The target is the probable transcription termination protein NusA, from Archaea.

Target sequence: MKQKVFFNSETLKTMSLFEKVTRSRLKDCFEDNNNLLIFVVDSGELKKAVGKAAANVKKLETMLKRKIRIIEYHDNITRFIKSLIFPMKVADIEIGTYDQMSSEEKAEAIITIIPQDHKTRGLIIGRNASNLRNYEFIVKKYFPIRELKVQ

Starting binder sequence: QDELERLFREFMREFSANARENVREFLDDDDDDDDDDDDDDDDDDDLAALYAYQMSIMAQLFRNAQ

A model of the two together, with the target as the first chain:
Amino acid sequence: MKQKVFFNSETLKTMSLFEKVTRSRLKDCFEDNNNLLIFVVDSGELKKAVGKAAANVKKLETMLKRKIRIIEYHDNITRFIKSLIFPMKVADIEIGTYDQMSSEEKAEAIITIIPQDHKTRGLIIGRNASNLRNYEFIVKKYFPIRELKVQ
Amino acid sequence: QDELERLFREFMREFSANARENVREFLDDDDDDDDDDDDDDDDDDDLAALYAYQMSIMAQLFRNAQ
């Protein structure tokens, strides 16, 4: 029998509340490495989810008593990453393959972020690489990557 | 050292000063077709408010980092 439950009941209640408040299509809900409650909306749903003057965000924060983040899903990995790290700007995102360590490893993407400038590099990486690892965690949920790097 | 926090504060200030324009430039990156007369400044303001909120949370995280 295949497993059908991808979310526990508490997460399903939270997702249902989000959809009720925002009237947007929600793809996923999870906590990131900073204990922020992440909502991933379908492509094209971000403006609706946010509401006028980000009113929906404030309402959800109050009702859930949690700090939240809303991100937009894109099926193109480059677009997803750019959207995820905005407003930090990048000059380019390079897609490579992992092939150096072992012939047993399947080819998975190694993504390299090329920041717009030197200060943006530091902001993307964060203290002790905490932002970079957090972005990597989120991207890995939807794309088969080995590693997210910043050059 | 807290130079990372200082850089982030400077970044937040620069973004806030031109928030609508920064969001508009980001949105126009891939799907522009030119200047429609359709004025949706409110949408840019709504997204700018989201990103300002989220950056304020990130600033708190930088301050509280272990």

All structures and changes in binding were computed, with a prediction model scoring each interface, and none were measured at the bench.

The first mutant carried Phe11→Leu in the binder's first helix, where the ring had rested against the target's Pro87, Met88 and Leu123. The swap was predicted to be harmless, but with no gain it was not kept. Leucine reached only Leu123, while the binder's Glu10 gained a salt bridge to the target's Lys119. A smaller hydrophobic group apparently sufficed.

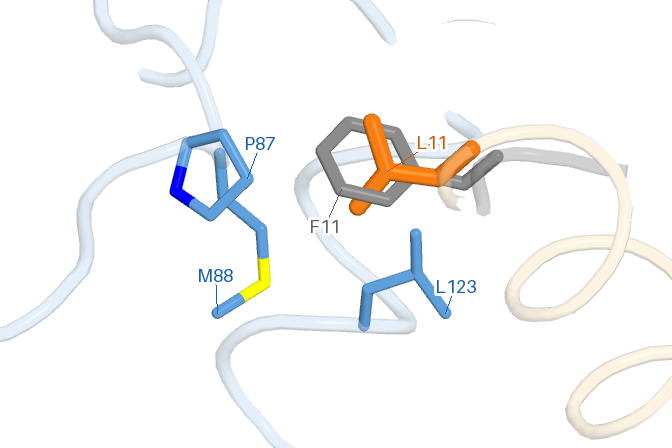
Phe11→Leu beside Pro87, Met88 and Leu123, with the old side chain gray, the new one orange and the target's residues blue. Here and below, any dashes link polar atoms that lie close in one sampled model; only those that persist from model to model count as bonds in the text.

The next mutant combined Glu10→Ala, Ala49→Val and Phe62→Met. On the target, Glu10 had grazed Lys119, Ala49 had sat against Ala53, and Phe62 had touched Asn131 and made a backbone hydrogen bond to Arg127. This combination underperformed in silico and was dropped. The model could not place it reliably, and no single swap could be blamed.

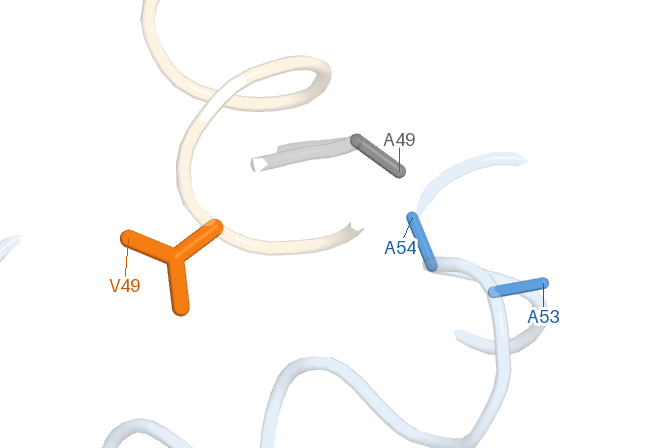
Ala49→Val near the target's Ala53 and Ala54, with the mutant laid onto the earlier design's pose.

Asp46→Met, Leu47→Met and Met55→Leu came together in the second helix. Asp46 had lain against the target's Gly51 and Lys52 and hydrogen-bonded to the backbone of Ala53. Leu47 had met the target's Leu46, Lys47 and Val50, and Met55 its Pro87. The predicted effect was negative, and the starting design stayed. No dependable pose emerged. Methionine cannot reproduce aspartate's hydrogen bonding, which may have mattered, but the other swaps could also have contributed.

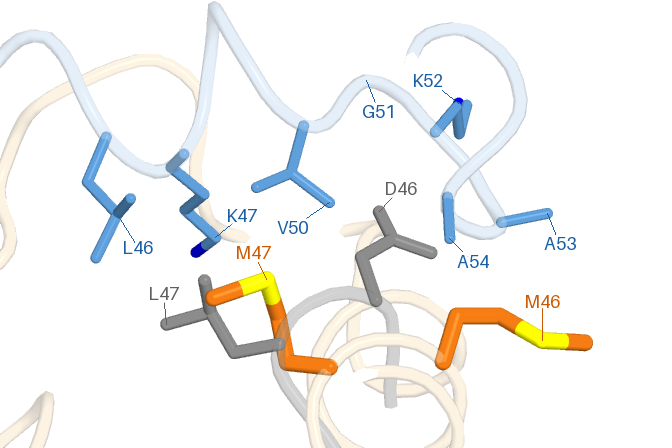
Asp46→Met and Leu47→Met among the target's Leu46, Lys47 and residues Val50 through Ala54.

Phe15→Tyr added a hydroxyl to a first-helix ring that had touched the target's Phe86 and Pro87. It was level with the start by the score and was set aside. Tyrosine retained only Pro87, while elsewhere Glu10 paired with the target's Lys119 and Phe62 leaned on its Arg127. These shifts may have offset one another.

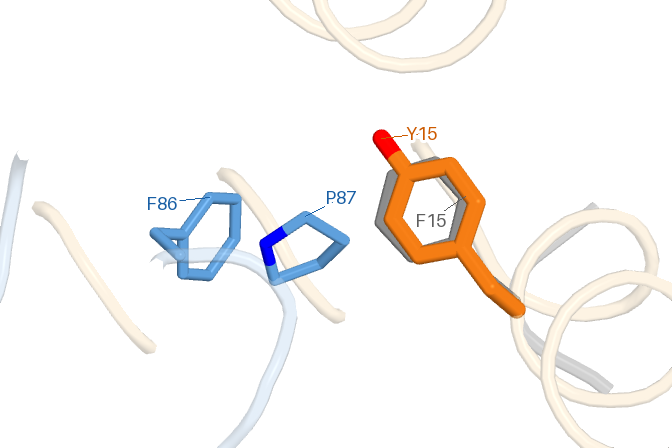
Phe15→Tyr beside the target's Phe86 and Pro87.

Leu50→Tyr changed a second-helix residue that had nestled against the target's Leu46 and Val50. The mutant outperformed the start in silico and became the best design so far. Tyrosine touched the target's Val50, Val57 and Ile70 and hydrogen-bonded to the Ile70 backbone, a bond the binder's Gln54 gave up. Glu10 also gained its salt bridge. Tyrosine probably suited this site because its ring covered hydrophobic side chains while its hydroxyl reached a polar backbone group.

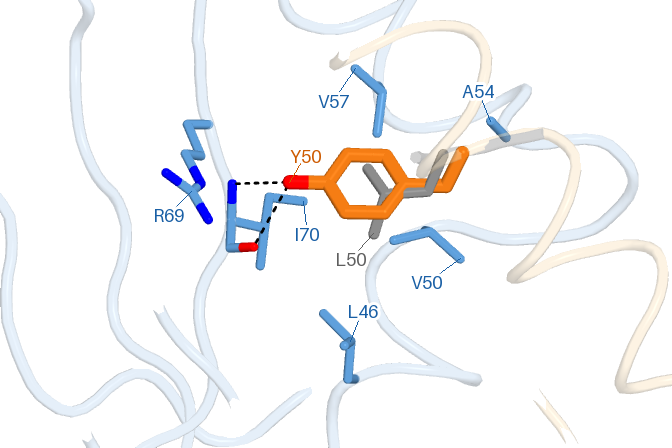
Leu50→Tyr with the target's Leu46, Val50, Ala54, Val57, Arg69 and Ile70.

Asp46→Asn removed the charge from the binder residue lying along the target's Gly51, Lys52 and Ala53. The predicted effect was neutral, so aspartate stayed. Asparagine preserved those contacts, including the hydrogen bond to the Ala53 backbone, suggesting that shape and hydrogen bonding mattered more than charge.

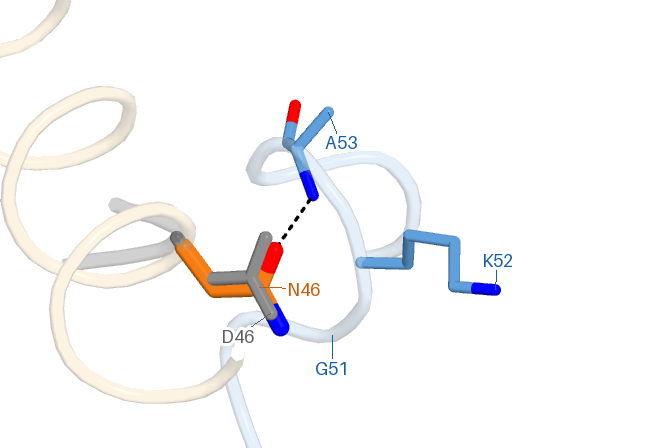
Asp46→Asn beside the target's Gly51, Lys52 and Ala53.

Val23→Ala shortened a first-helix side chain that had pressed against the target's Phe86. It was predicted to diminish binding and was discarded. The modelled pose became uncertain, but a plausible explanation was that alanine's methyl group was too small to cover the aromatic ring.

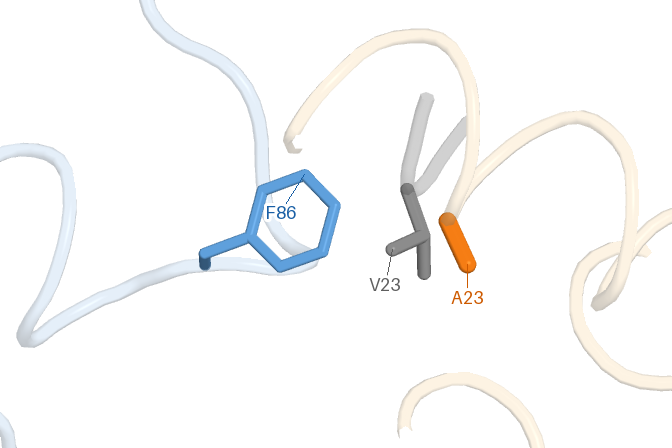
Val23→Ala next to the target's Phe86.

Glu10→Thr replaced the first-helix acid that now formed a salt bridge with the target's Lys119. The mutant matched the best design so far in silico and was not adopted. Threonine made no lasting contact with the target, so the bridge seemed dispensable, as ion pairs exposed to water often are.

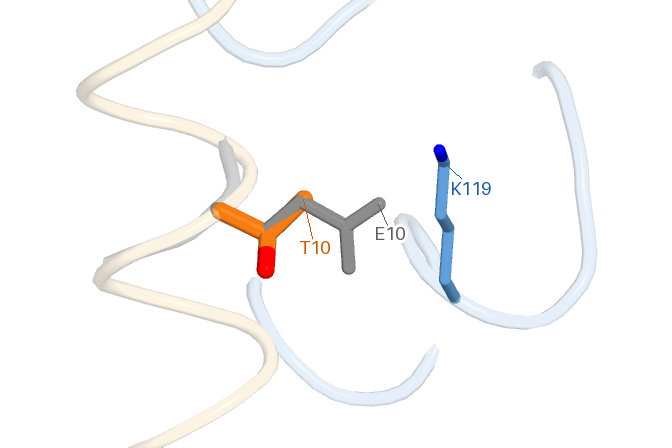
Glu10→Thr near the target's Lys119.

Asp30→Val, at the end of the first helix, replaced a residue that had both touched the target's Arg79 and formed a salt bridge with it. This swap was predicted to be helpful and was carried forward. Valine still lay against Arg79 without the charge pairing, and the binder's Glu25 lost a bridge to the target's Lys89. The contacts did not clearly explain the gain, though valine may have suited the hydrocarbon stretch of the arginine.

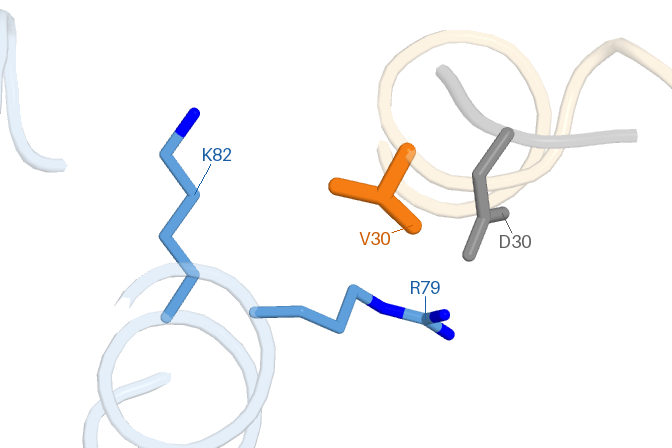
Asp30→Val by the target's Arg79 and Lys82, with the old binder laid onto the new pose.

Phe11→Leu was then tried on this updated design, where the ring still met the target's Pro87, Met88 and Leu123. The score was essentially unmoved, and phenylalanine stayed. Leucine again touched only Leu123, while the binder's Gln54 gained a hydrogen bond to the target's Arg69. The ring's extra reach evidently added little.

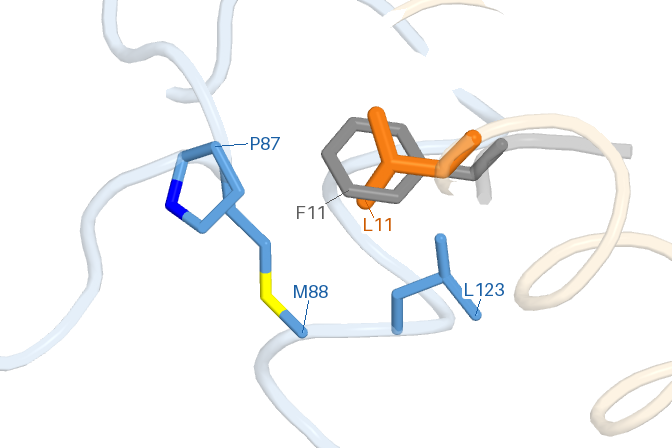
Phe11→Leu with the target's Pro87, Met88 and Leu123.

Gln66→Phe altered the binder's C-terminal residue, which had only brushed the target's Arg127. It was predicted to leave binding about the same and was not retained. The ring merely skimmed the target's Asn34, Arg127 and Asn128, probably finding no hydrophobic pocket on that polar surface.

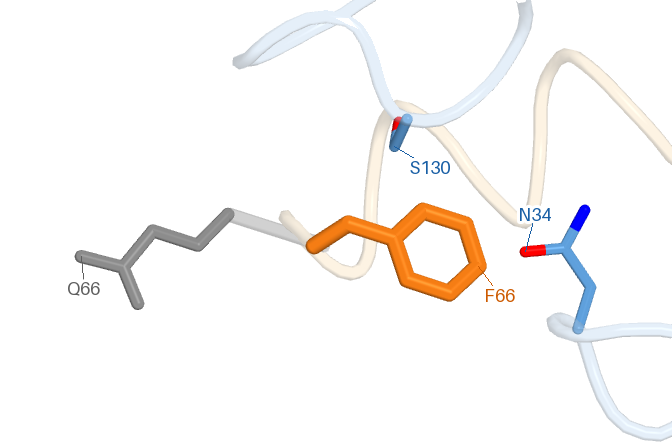
Gln66→Phe near the target's Asn34 and Ser130, with the old binder laid onto the new pose.

Phe62→Ile came late in the second helix, where the ring was by now only faintly touching the target's Gly126 and Arg127. The mutant was superior by the score and became the best design so far. Isoleucine made just a glancing contact with Arg127, leaving the gain unexplained by contacts. A more compact side chain may simply have fitted more easily.

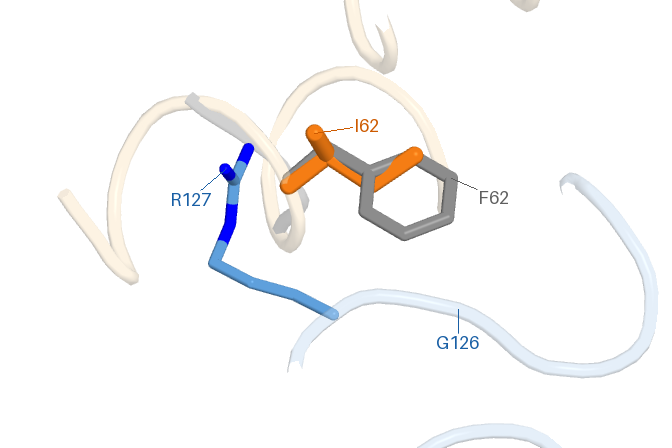
Phe62→Ile beside the target's Gly126 and Arg127.

Another mutant joined Phe11→Leu with Asn22→Met and Ala65→Ser. On the target, Phe11 had contacted Pro87, Met88 and Leu123, Asn22 had hydrogen-bonded to Lys89, and Ala65 had grazed Arg127. Together they were predicted to boost binding, and all three were kept. Leu11 touched Pro87 and Leu123, Met22 brushed Phe86, Pro87 and Lys89, and Ser65 hydrogen-bonded to Arg127. The binder's Leu7 also reached Leu123. The serine's bond was a plausible contributor, especially as Leu11 alone had been neutral earlier, but the credit could not be divided.

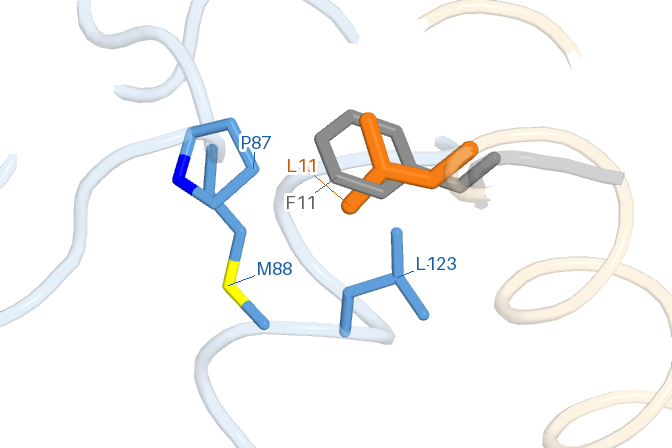
Phe11→Leu against the target's Pro87, Met88 and Leu123.

Glu3→Gln, Leu7→Asp and Leu61→Gln were tested together. Glu3 had no persistent partner, Leu7 had lain against the target's Lys119 and Leu123, and Leu61 against its Asn34 and Leu36. The set was predicted to be harmless but brought no gain and was left behind. Gln3 remained free, Asp7 kept both neighbours, and Gln61 kept only Asn34, while the binder's Asp31 lost a salt bridge to the target's Arg79. These positions seemed exposed enough to accept polar groups.

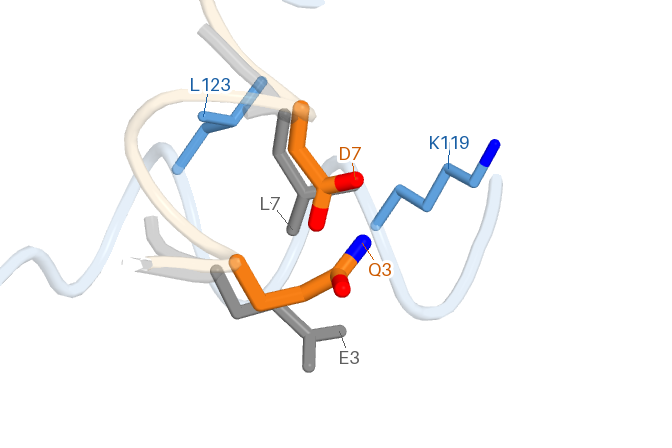
Leu7→Asp and Glu3→Gln with the target's Lys119 and Leu123.

Glu10→Gln, Val23→Met and Ala49→Leu changed residues that had, respectively, paired with the target's Lys119, touched its Phe86 and sat against its Ala53. The mutant performed on a par with the best design so far in silico and was not kept. Gln10 only grazed Lys119, while Met23 and Leu49 held their partners. The binder's Phe26 lost contact with the target's Lys82, and Asp31 its bridge to Arg79. Methionine presumably supplied the bulk at position 23 that alanine had lacked.

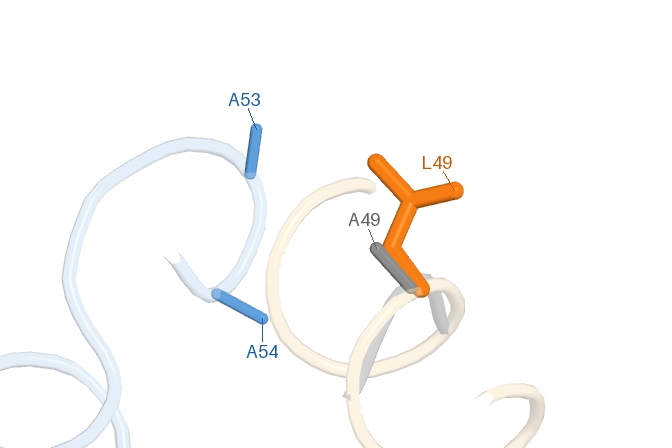
Ala49→Leu beside the target's Ala53 and Ala54.

Tyr50→Arg replaced the binder ring that covered the target's Val50, Val57 and Ile70 and hydrogen-bonded to the Ile70 backbone. The predicted effect was strongly negative, and tyrosine stayed. No trustworthy pose was found. Arginine probably forced a charge into a hydrophobic patch that had accepted leucine and favored tyrosine, with the target's positive Arg69 nearby.

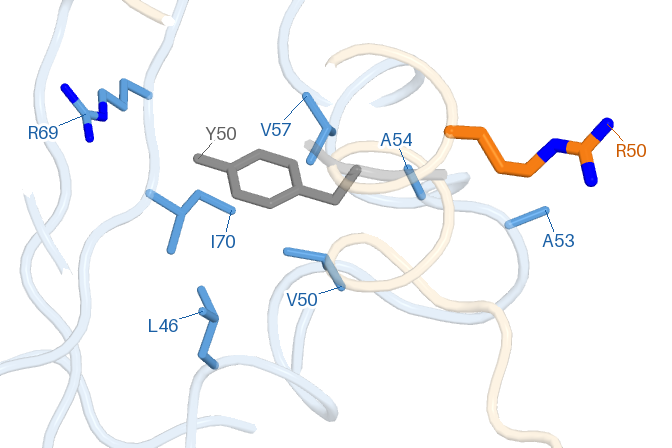
Tyr50→Arg among the target's Leu46, Val50, Ala53, Ala54, Val57, Arg69 and Ile70, with the mutant laid onto the earlier design's pose.

Leu7→Asp was tested alone, at the first-helix position touching the target's Lys119 and Leu123. Its predicted effect was negligible, and leucine was retained. Aspartate touched only Lys119, where a favorable opposite charge may have made up for the lost hydrophobic contact.

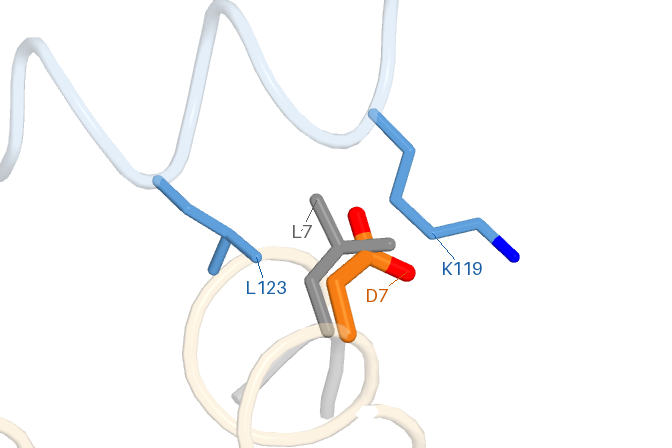
Leu7→Asp near the target's Lys119 and Leu123.

The best design overall carried Phe11→Leu, Asn22→Met, Asp30→Val, Leu50→Tyr, Phe62→Ile and Ala65→Ser. It was far superior to the start by the score, and its interface was predicted with confidence.

Final binder sequence: QDELERLFRELMREFSANAREMVREFLDDVDDDDDDDDDDDDDDDDLAAYYAYQMSIMAQLIRNSQ

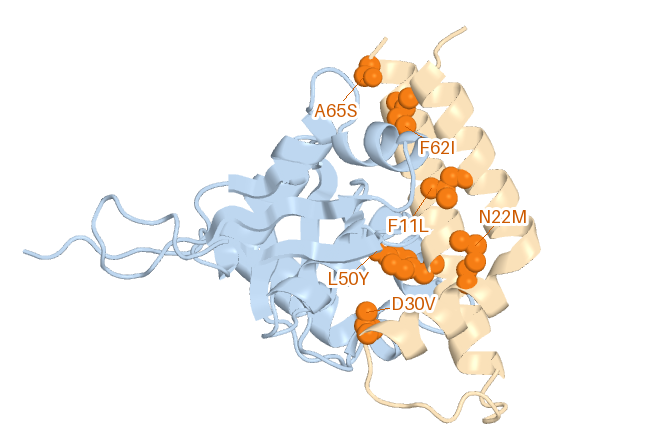
The whole final complex, with the target pale blue, the binder pale orange and side chains that differ from the start as orange spheres.

The predictions favored a binder that covered this target's hydrophobic patches with both helices. The clearest preference was for tyrosine at binder position 50, lying over the target's Val50, Val57 and Ile70 and bonding to the Ile70 backbone. Around the target's Phe86 and Pro87, position 23 appeared to need a hydrophobic side chain larger than alanine, and position 15 accepted phenylalanine or tyrosine. The binder's Phe26, Tyr51 and Met55 completed that patch, though none was tested alone. Position 11 took leucine or phenylalanine against the target's Leu123.

Toward the edges, the predictions favored aspartate or asparagine at binder position 46 for the target's Ala53 backbone, valine over aspartate at 30, and isoleucine over phenylalanine at 62. Serine at 65 offered a hydrogen bond to the target's Arg127, but its benefit was seen only in combination. Binder positions 7, 10 and 66 were permissive, and the salt bridges from positions 10 and 30 were expendable despite the target's many basic residues. The changes to avoid were trimming position 23 to alanine and, above all, placing arginine at position 50.